User: The target is a GYD domain-containing protein, or possibly one domain of it, with this sequence: MTTYVLLLNWTELGIRNVRESPKRLDAARRQLEEMGGSFKDFYLTMGEHDMVAICEAPDDAVAARFAITLGMNGNVRTRTLKAFPEAAYRELIGTL

The binder is an antibody Fv, starting from: VH: QVQLQESGPGLVAPSQSLSITCTVSGFSYTYDSDNWVRQPPGKGLEWLGMINIKGGTFYNSALKSRLSISKDNSKSQVFLKMNSLHTDDTARYYCARKDNFAMLYWGQGTTLTVSS VL: DIVLTQSPASLSASVGETVTITCRASGNILGWVAWYQQKQGKSPQLLVYYASNLEDGVPSRFSGSGSGTQYSLKINSLQPDDFGSYYCQHTLASPYTFGGGTKLEIK

Predicted starting complex, target first:
């Protein structure tokens, strides 16, 4: 399982229908689960991004399909970071 | 192209178990899950359950206690097992491969008759 | 579980007519609707995915639309080959339930 950080912003459509945002989150969580991944954390944020999600997916192709599918709904735009959890970070640095 | 082919017993007695095999051939760039769907004679489609790429299984709520879906990746096969058969389980059983959005590839289906 | 109510259950129409089949969901399915055609004795074939996207090879006289809980399949200029049954399905999240079907007969 690989960790991803999704940085999300509402589009104009997404913010106009923001009352549906929790339902869209619940649907997205289930869809990622059914693809073999999971949500680890979700935050409504203030600043340059509207929401941040910490996700796991079995591989980059699954993570990419999930992020693209979110964008296709027209409610959010995503920026995706592939992430190394602390243990993996320590191991990676230890090889230098 | 992806091709799916179901094979099953055809005729089974009530209270027995059903085992159907879906054999998948060809290559798919887009693939989310393999799904089982049945259609009783003259009636509509009923989704039974699915198995995702990682082996996670999800089932029709009303049938969950009787269903088991598994796969063997080395043989490119997906299996449906259904226990405690009733005459109402008489139907054509399909396997279908879902991409991100829909059931894109379907087998031809295999007919199960549950009769004494 | 989301229930799809499809209407009409059966429909007769003449070649050249335009018909519309509707699918109402018991909850918001956020555009996650597929439409299938099933000719008698054959497997279902995908027509439309994600409410309005036409599958490759499907004639442009077919179109899908809708949002929220209301979705439709429209067939313009009905052809004899369009005879058969039509099903909606949601794919928002499992269970991926189907509508009850619409049998389309050509007069």
């Amino acid at each position: 399982m690989t960790t991803y950080v999704l940085l999300l912003n509402w589009t104009e459509l997404g913010i106009r229908n923001v009352r549906e945002s929790p339902k869209r989150l619940d649907a997205a969580r289930r869809q990622l689960e059914e693809m073999g991944g999971s949500f680890k954390d979700f935050y409504l944020t203030m600043g340059e991004h509207d929401m941040v999600a910490i996700c796991e997916a079995p591989d980059d192709a699954v993570a990419a399909r999930f992020a693209i599918t979110l964008g296709m709904n027209g409610n959010v735009r995503t920026r995706t970071l592939k992430a190394f959890p602390e243990a993996a970070y320590r191991e990676l640095i230890g090889t230098l | 192209q992806v091709q799916l082919q179901e094979s099953g017993p055809g005729l089974v007695a009530p209270s027995q178990s059903l085992s159907i095999t879906c054999t998948v051939s060809g290559f798919s760039y887009t693939y989310d899950s393999d799904n089982w769907v049945r259609q009783p004679p003259g009636k509509g489609l009923e989704w039974l359950g699915m198995i995702n790429i990682k082996g996670g299984t999800f089932y029709n709520s009303a049938l969950k206690s009787r269903l088991s879906i598994s796969k063997d990746n080395s043989k490119s096969q997906v299996f449906l097992k259904m226990n405690s058969l009733h005459t109402d389980d008489t139907a054509r059983y399909y396997c279908a491969r879902k991409d991100n959005f829909a059931m894109l590839y379907w087998g031809q289906g295999t007919t199960l008759t549950v009769s004494s | 579980d989301i229930v799809l109510t499809q209407s009409p259950a059966s429909l007769s129409a003449s070649v050249g007519e335009t018909v519309t089949i509707t699918c109402r969901a018991s909850g918001n399915i956020l555009g996650w609707v597929a439409w299938y055609q099933q000719k008698q004795g054959k497997s279902p074939q995908l027509l439309v995915y994600y409410a309005s996207n036409l599958e490759d090879g499907v004639p442009s006289r077919f179109s899908g639309s809708g949002s929220g809980t209301q979705y439709s399949l429209k067939i313009n200029s009905l052809q004899p080959d369009d005879f058969g049954s039509y099903y909606c399905q949601h794919t928002l999240a499992s269970p991926y339930t189907f509508g009850g079907g619409t049998k389309l007969e050509i007069k």

Where is the site?

Model: It is mostly helical, including target R30, E33, E34, R65, T69 and M72, with loop residues G36, P58, D59 and N73. Binder residues carry HC or LC for heavy or light chain, numbered sequentially along each; all others are the target's. Every structure and binding effect here is computed, not measured. Each mutant is built on and compared with the best design so far, the incumbent.

User: Consider HC N100D. Does it raise, lower or preserve binding?

Model: It lowers predicted binding sharply. HC N100, in CDR-H3, hydrogen-bonds to target T69, while the mutant has no reliable placement. Aspartate adds charge and removes the amide donor, which this version of the interface may need.

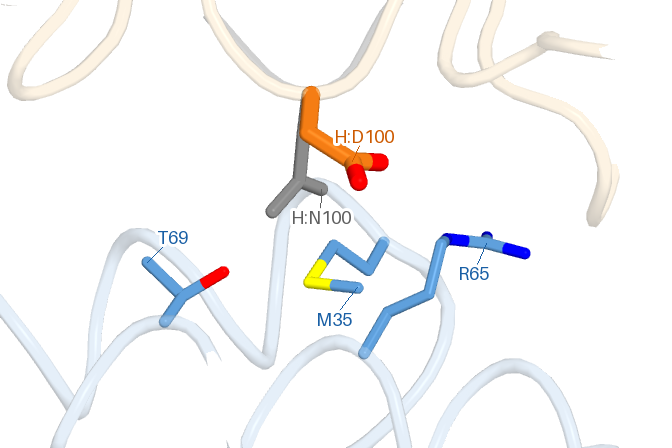
HC N100D overlaid on the incumbent's pose near target M35, R65 and T69, with the old side chain gray, the new orange and target residues blue. These views use one predicted model apiece and draw its polar contacts as dashes; the discussion ignores those that don't recur across predictions.

User: Evaluate the effect of HC K54V on affinity.

Model: Predicted affinity increases, making this the incumbent. The CDR-H2 lysine packs against target P58; valine reaches both P58 and G36. HC I53 also gains packing on P58, and LC Y96 on E34. A compact nonpolar group probably suits this glycine and proline surface.

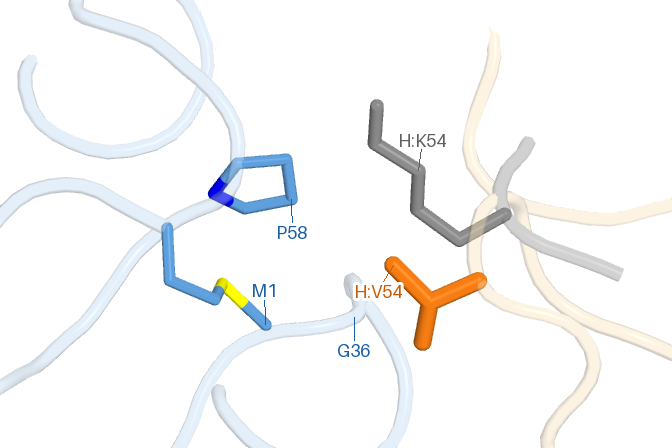
HC K54V beside target M1, G36 and P58.

User: Would HC N100D, on this new background, outcompete the incumbent?

Model: No, it is predicted to lose heavily. The asparagine now rests against target R65 as well as bonding to T69. Aspartate might seem a natural partner for arginine, but no dependable complex emerges.

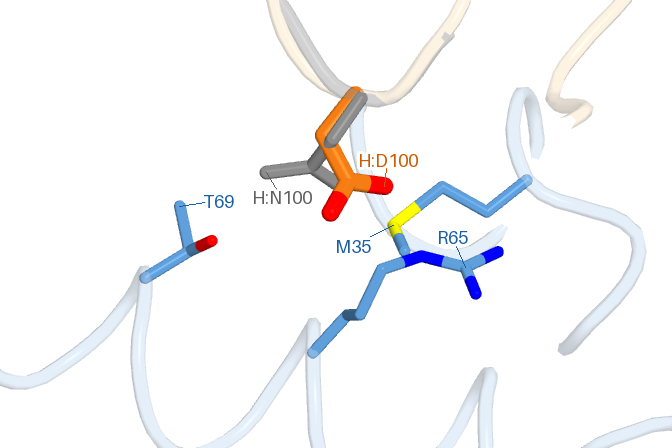
HC N100D overlaid on the incumbent's pose near target M35, R65 and T69.

User: Consider HC Y31E, HC D32A, HC V54L and LC S94K together. What happens to binding?

Model: Predicted binding falls steeply, leaving the pose uncertain. In the incumbent's CDR-H1, HC Y31 grazes target R65 and HC D32 forms a salt bridge with it. HC V54 covers G36 and P58, while LC S94, in CDR-L3, hydrogen-bonds to R30 and E34. With all of these altered, no single mutation can be blamed.

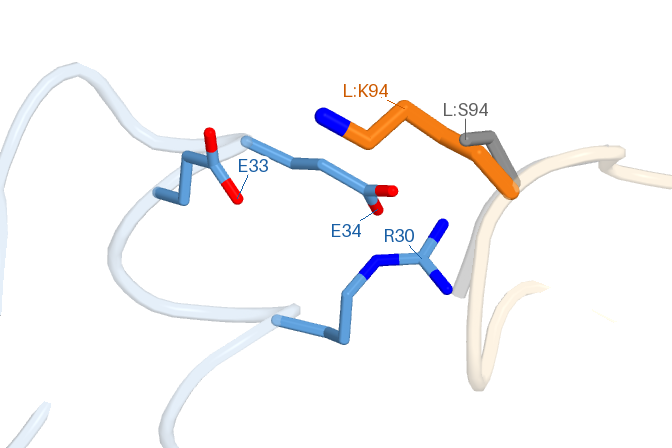
LC S94K overlaid on the incumbent's pose near target R30, E33 and E34.

User: How does LC Y96N affect affinity?

Model: Modelled affinity decreases. This CDR-L3 tyrosine both packs against target E34 and hydrogen-bonds to it. Asparagine, probably too short, keeps no lasting contact, and LC S94 also loses its backbone hydrogen bond to R30.

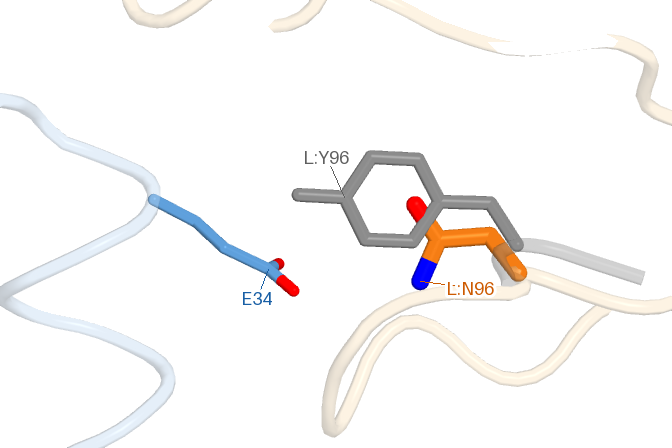
LC Y96N beside target E34.

User: Would HC F101L outcompete the incumbent?

Model: Plausibly not; they look evenly matched in the predictions, so the incumbent stays. The CDR-H3 phenylalanine lies against target M72, whereas leucine makes no consistent contact. The ring's packing appears dispensable.

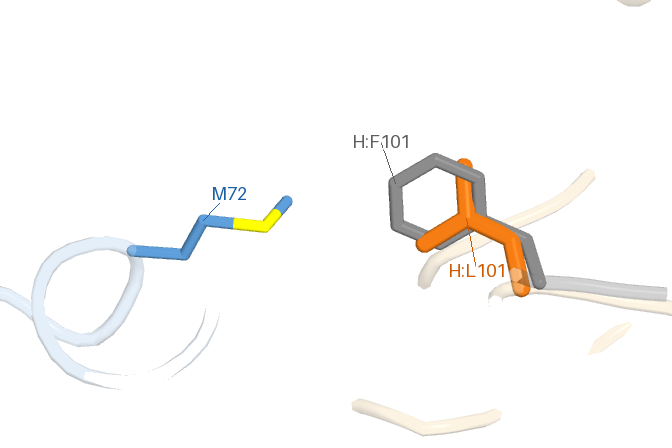
HC F101L beside target M72.

User: Consider LC S94L. Does it raise, lower or preserve binding?

Model: It greatly lowers predicted binding. The serine makes backbone hydrogen bonds with target R30 and E34, plus a side-chain bond to E34. The mutant cannot be placed with confidence. Leucine lacks the hydroxyl and may crowd this close polar fit.

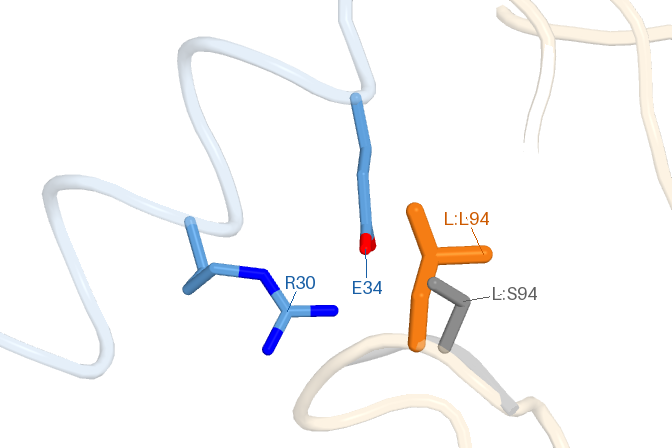
LC S94L overlaid on the incumbent's pose near target R30 and E34.

User: Evaluate the combination of HC T30Q, HC N100Q, LC Y50M and LC S94Q.

Model: Predicted affinity decreases greatly, and no trustworthy pose remains. The mutations disturb HC T30's faint contact with target R65 and the hydrogen bonds from HC N100 to T69, LC Y50 to N73, and LC S94 to R30 and E34. Glutamine may be too long for the LC S94 position, but the effects cannot be separated.

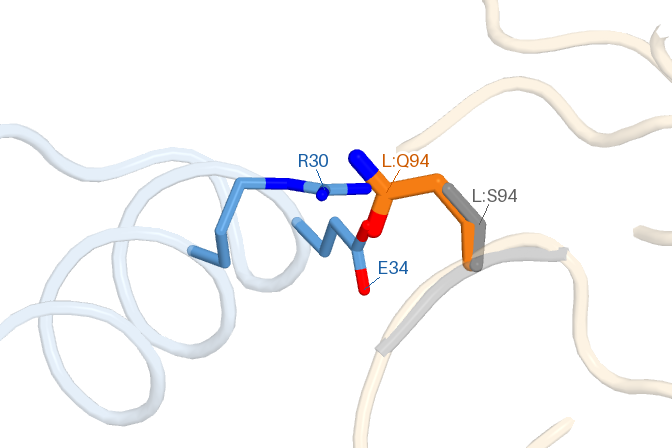
LC S94Q overlaid on the incumbent's pose near target R30 and E34.

User: Would HC F101R beat the incumbent?

Model: Yes, the predictions suggest it would, and it takes over. The phenylalanine's packing on target M72 disappears, and arginine finds no stable partner. The contacts do not explain the gain.

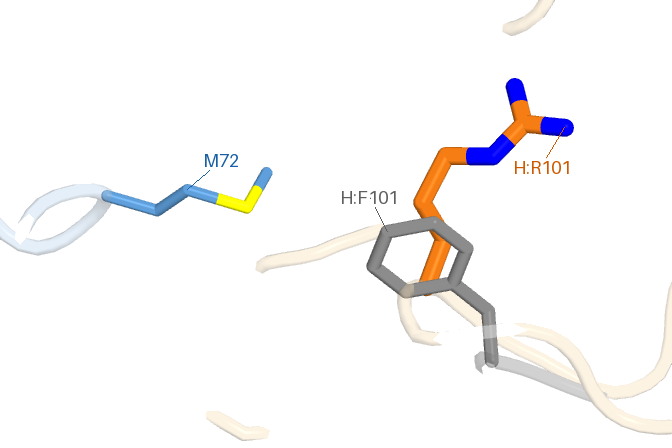
HC F101R beside target M72.

User: Consider LC Y50E. Which way does binding move?

Model: Predicted binding drops. In the incumbent this CDR-L2 tyrosine packs against target M72. Glutamate only brushes M72 and N73, and LC N28 loses its packing on K23. A carboxylate is probably a poor substitute for a ring against methionine.

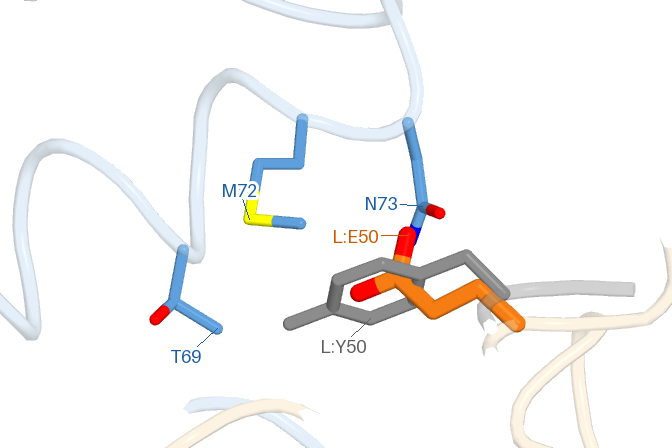
LC Y50E beside target T69, M72 and N73.

User: Evaluate the joint effect of HC D34A, HC G56K, LC L30D and LC S94T.

Model: Predicted affinity increases, and the whole set passes into the incumbent. HC K56, in CDR-H2, forms a salt bridge with target E33 where glycine had no regular contact. LC T94 keeps serine's hydrogen bonds and adds packing on E34, plausibly through its extra methyl. In CDR-L1, LC L30D trades packing on K23 and R24 for a backbone hydrogen bond to N73. Neither HC D34 nor its replacement steadily touches the target.

Elsewhere, HC Y31 gains a hydrogen bond to D59 and packing on D59 and A61. HC D32 loses its salt bridge with R65, and LC N28 and LC W32 come off K23 and Q31 respectively. The credit belongs to the set, since no mutation is isolated.

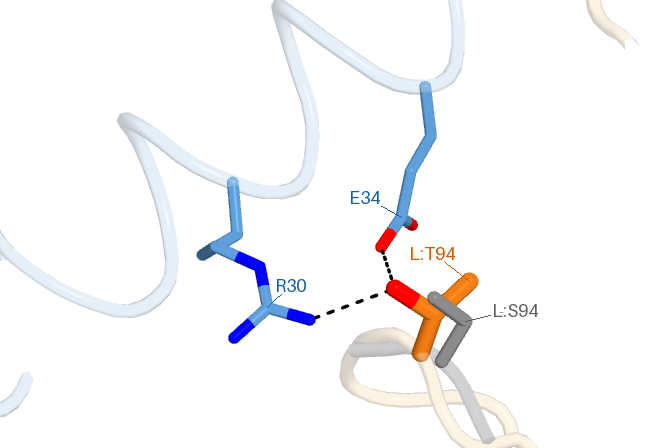
LC S94T beside target R30 and E34.

User: Would HC V54H outcompete the incumbent?

Model: No, it is expected to lose by a wide margin. Valine sits against target G36 and P58, while the histidine mutant has no convincing pose. A rigid polar ring may not fit where valine, or even flexible lysine, can.

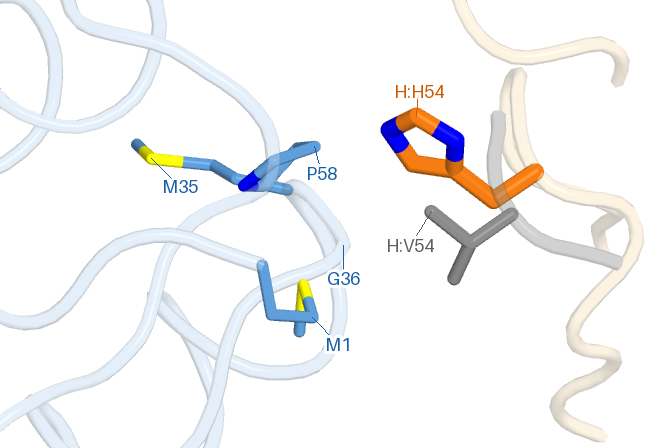
HC V54H beside target M1, M35, G36 and P58.

User: Consider HC N100D on the present incumbent. Does it raise, lower or preserve binding?

Model: It roughly preserves predicted binding, and is not carried forward. The hydrogen bond to target T69 gives way to packing and a salt bridge with R65, while LC W32 gains contact with M72. Perhaps R65 is more available now that HC D32 no longer pairs with it. The mutation's predicted cost depends on its background.

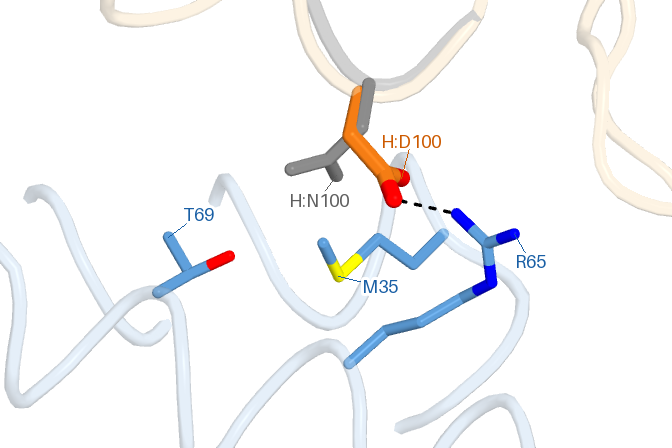
HC N100D beside target M35, R65 and T69.

User: Evaluate HC Y29F, HC V54W, HC K56E and LC P95D together.

Model: Modelled affinity decreases sharply, with no reliable pose. Tryptophan may overcrowd the target G36 and P58 patch, and HC K56E puts a like charge where lysine paired with E33. HC Y29 had no persistent contact, and LC P95 only skimmed R30. Crowding and repulsion are plausible, though neither is tested alone.

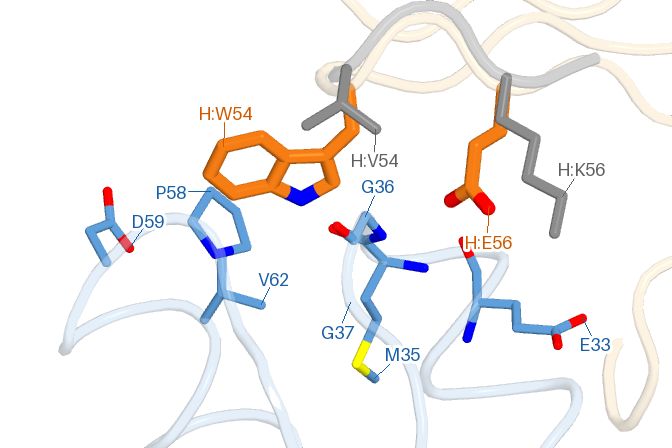
HC V54W and HC K56E overlaid on the incumbent's pose near target E33, M35, G36, G37, P58, D59 and V62.

User: Would HC R101L outcompete the incumbent?

Model: Yes, it is predicted to, and it becomes the incumbent. Arginine has no steady partner, whereas leucine packs against target M72, a natural nonpolar pairing. Leucine made no such contact earlier, so the intervening mutations may have repositioned it.

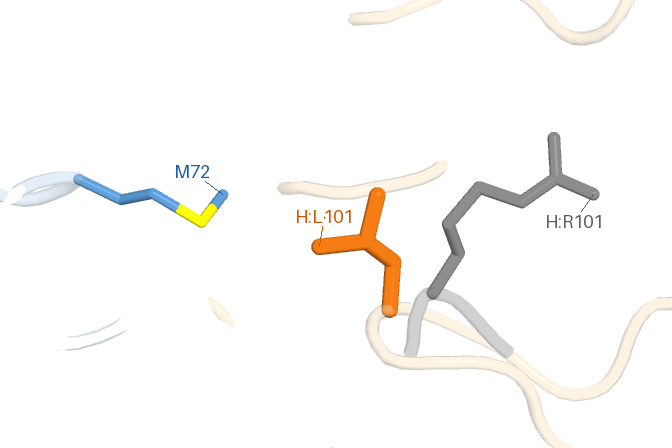
HC R101L beside target M72.

User: Which design is best overall?

Model: That one, with a confidently modelled interface and far better predicted binding than the start. It carries HC D34A, HC K54V, HC G56K, HC F101L, LC L30D and LC S94T.

Its sequence is: VH: QVQLQESGPGLVAPSQSLSITCTVSGFSYTYDSANWVRQPPGKGLEWLGMINIVGKTFYNSALKSRLSISKDNSKSQVFLKMNSLHTDDTARYYCARKDNLAMLYWGQGTTLTVSS VL: DIVLTQSPASLSASVGETVTITCRASGNIDGWVAWYQQKQGKSPQLLVYYASNLEDGVPSRFSGSGSGTQYSLKINSLQPDDFGSYYCQHTLATPYTFGGGTKLEIK

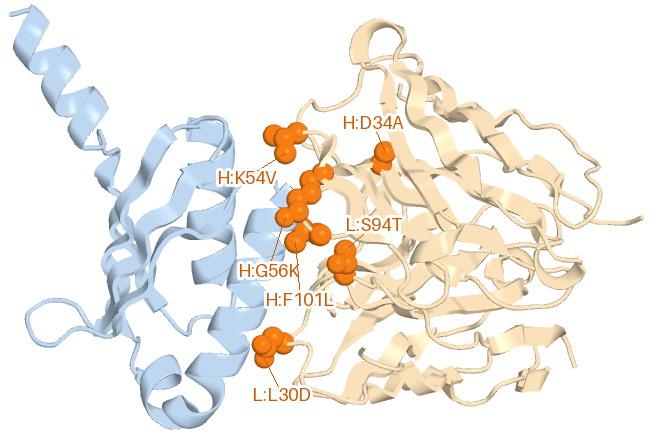
The whole final complex, with the target pale blue, the binder pale orange and side chains that differ from the start as orange spheres.

User: What does this target want from a binder?

Model: Around target R30 and E34, the predictions favor a small hydroxyl side chain at LC 94 and tyrosine at LC 96. They favor compact, nonpolar valine at HC 54 against G36 and P58. Around T69, M72 and N73, the preferred design combines asparagine at HC 100, leucine at HC 101 and the rings of LC W32 and LC Y50. Lysine at HC 56 pairing with E33, and HC Y31 lying along D59 to R65, extend the interface, though their individual worth is unknown.

The predictions disfavor leucine at LC 94, histidine at HC 54, asparagine at LC 96 and glutamate at LC 50. Longer side chains at LC 94 and bulkier ones at HC 54 are suspect more generally, on evidence from combined mutations. Aspartate at HC 100 is at best neutral, and both it and leucine at HC 101 need judging in the context of the surrounding design.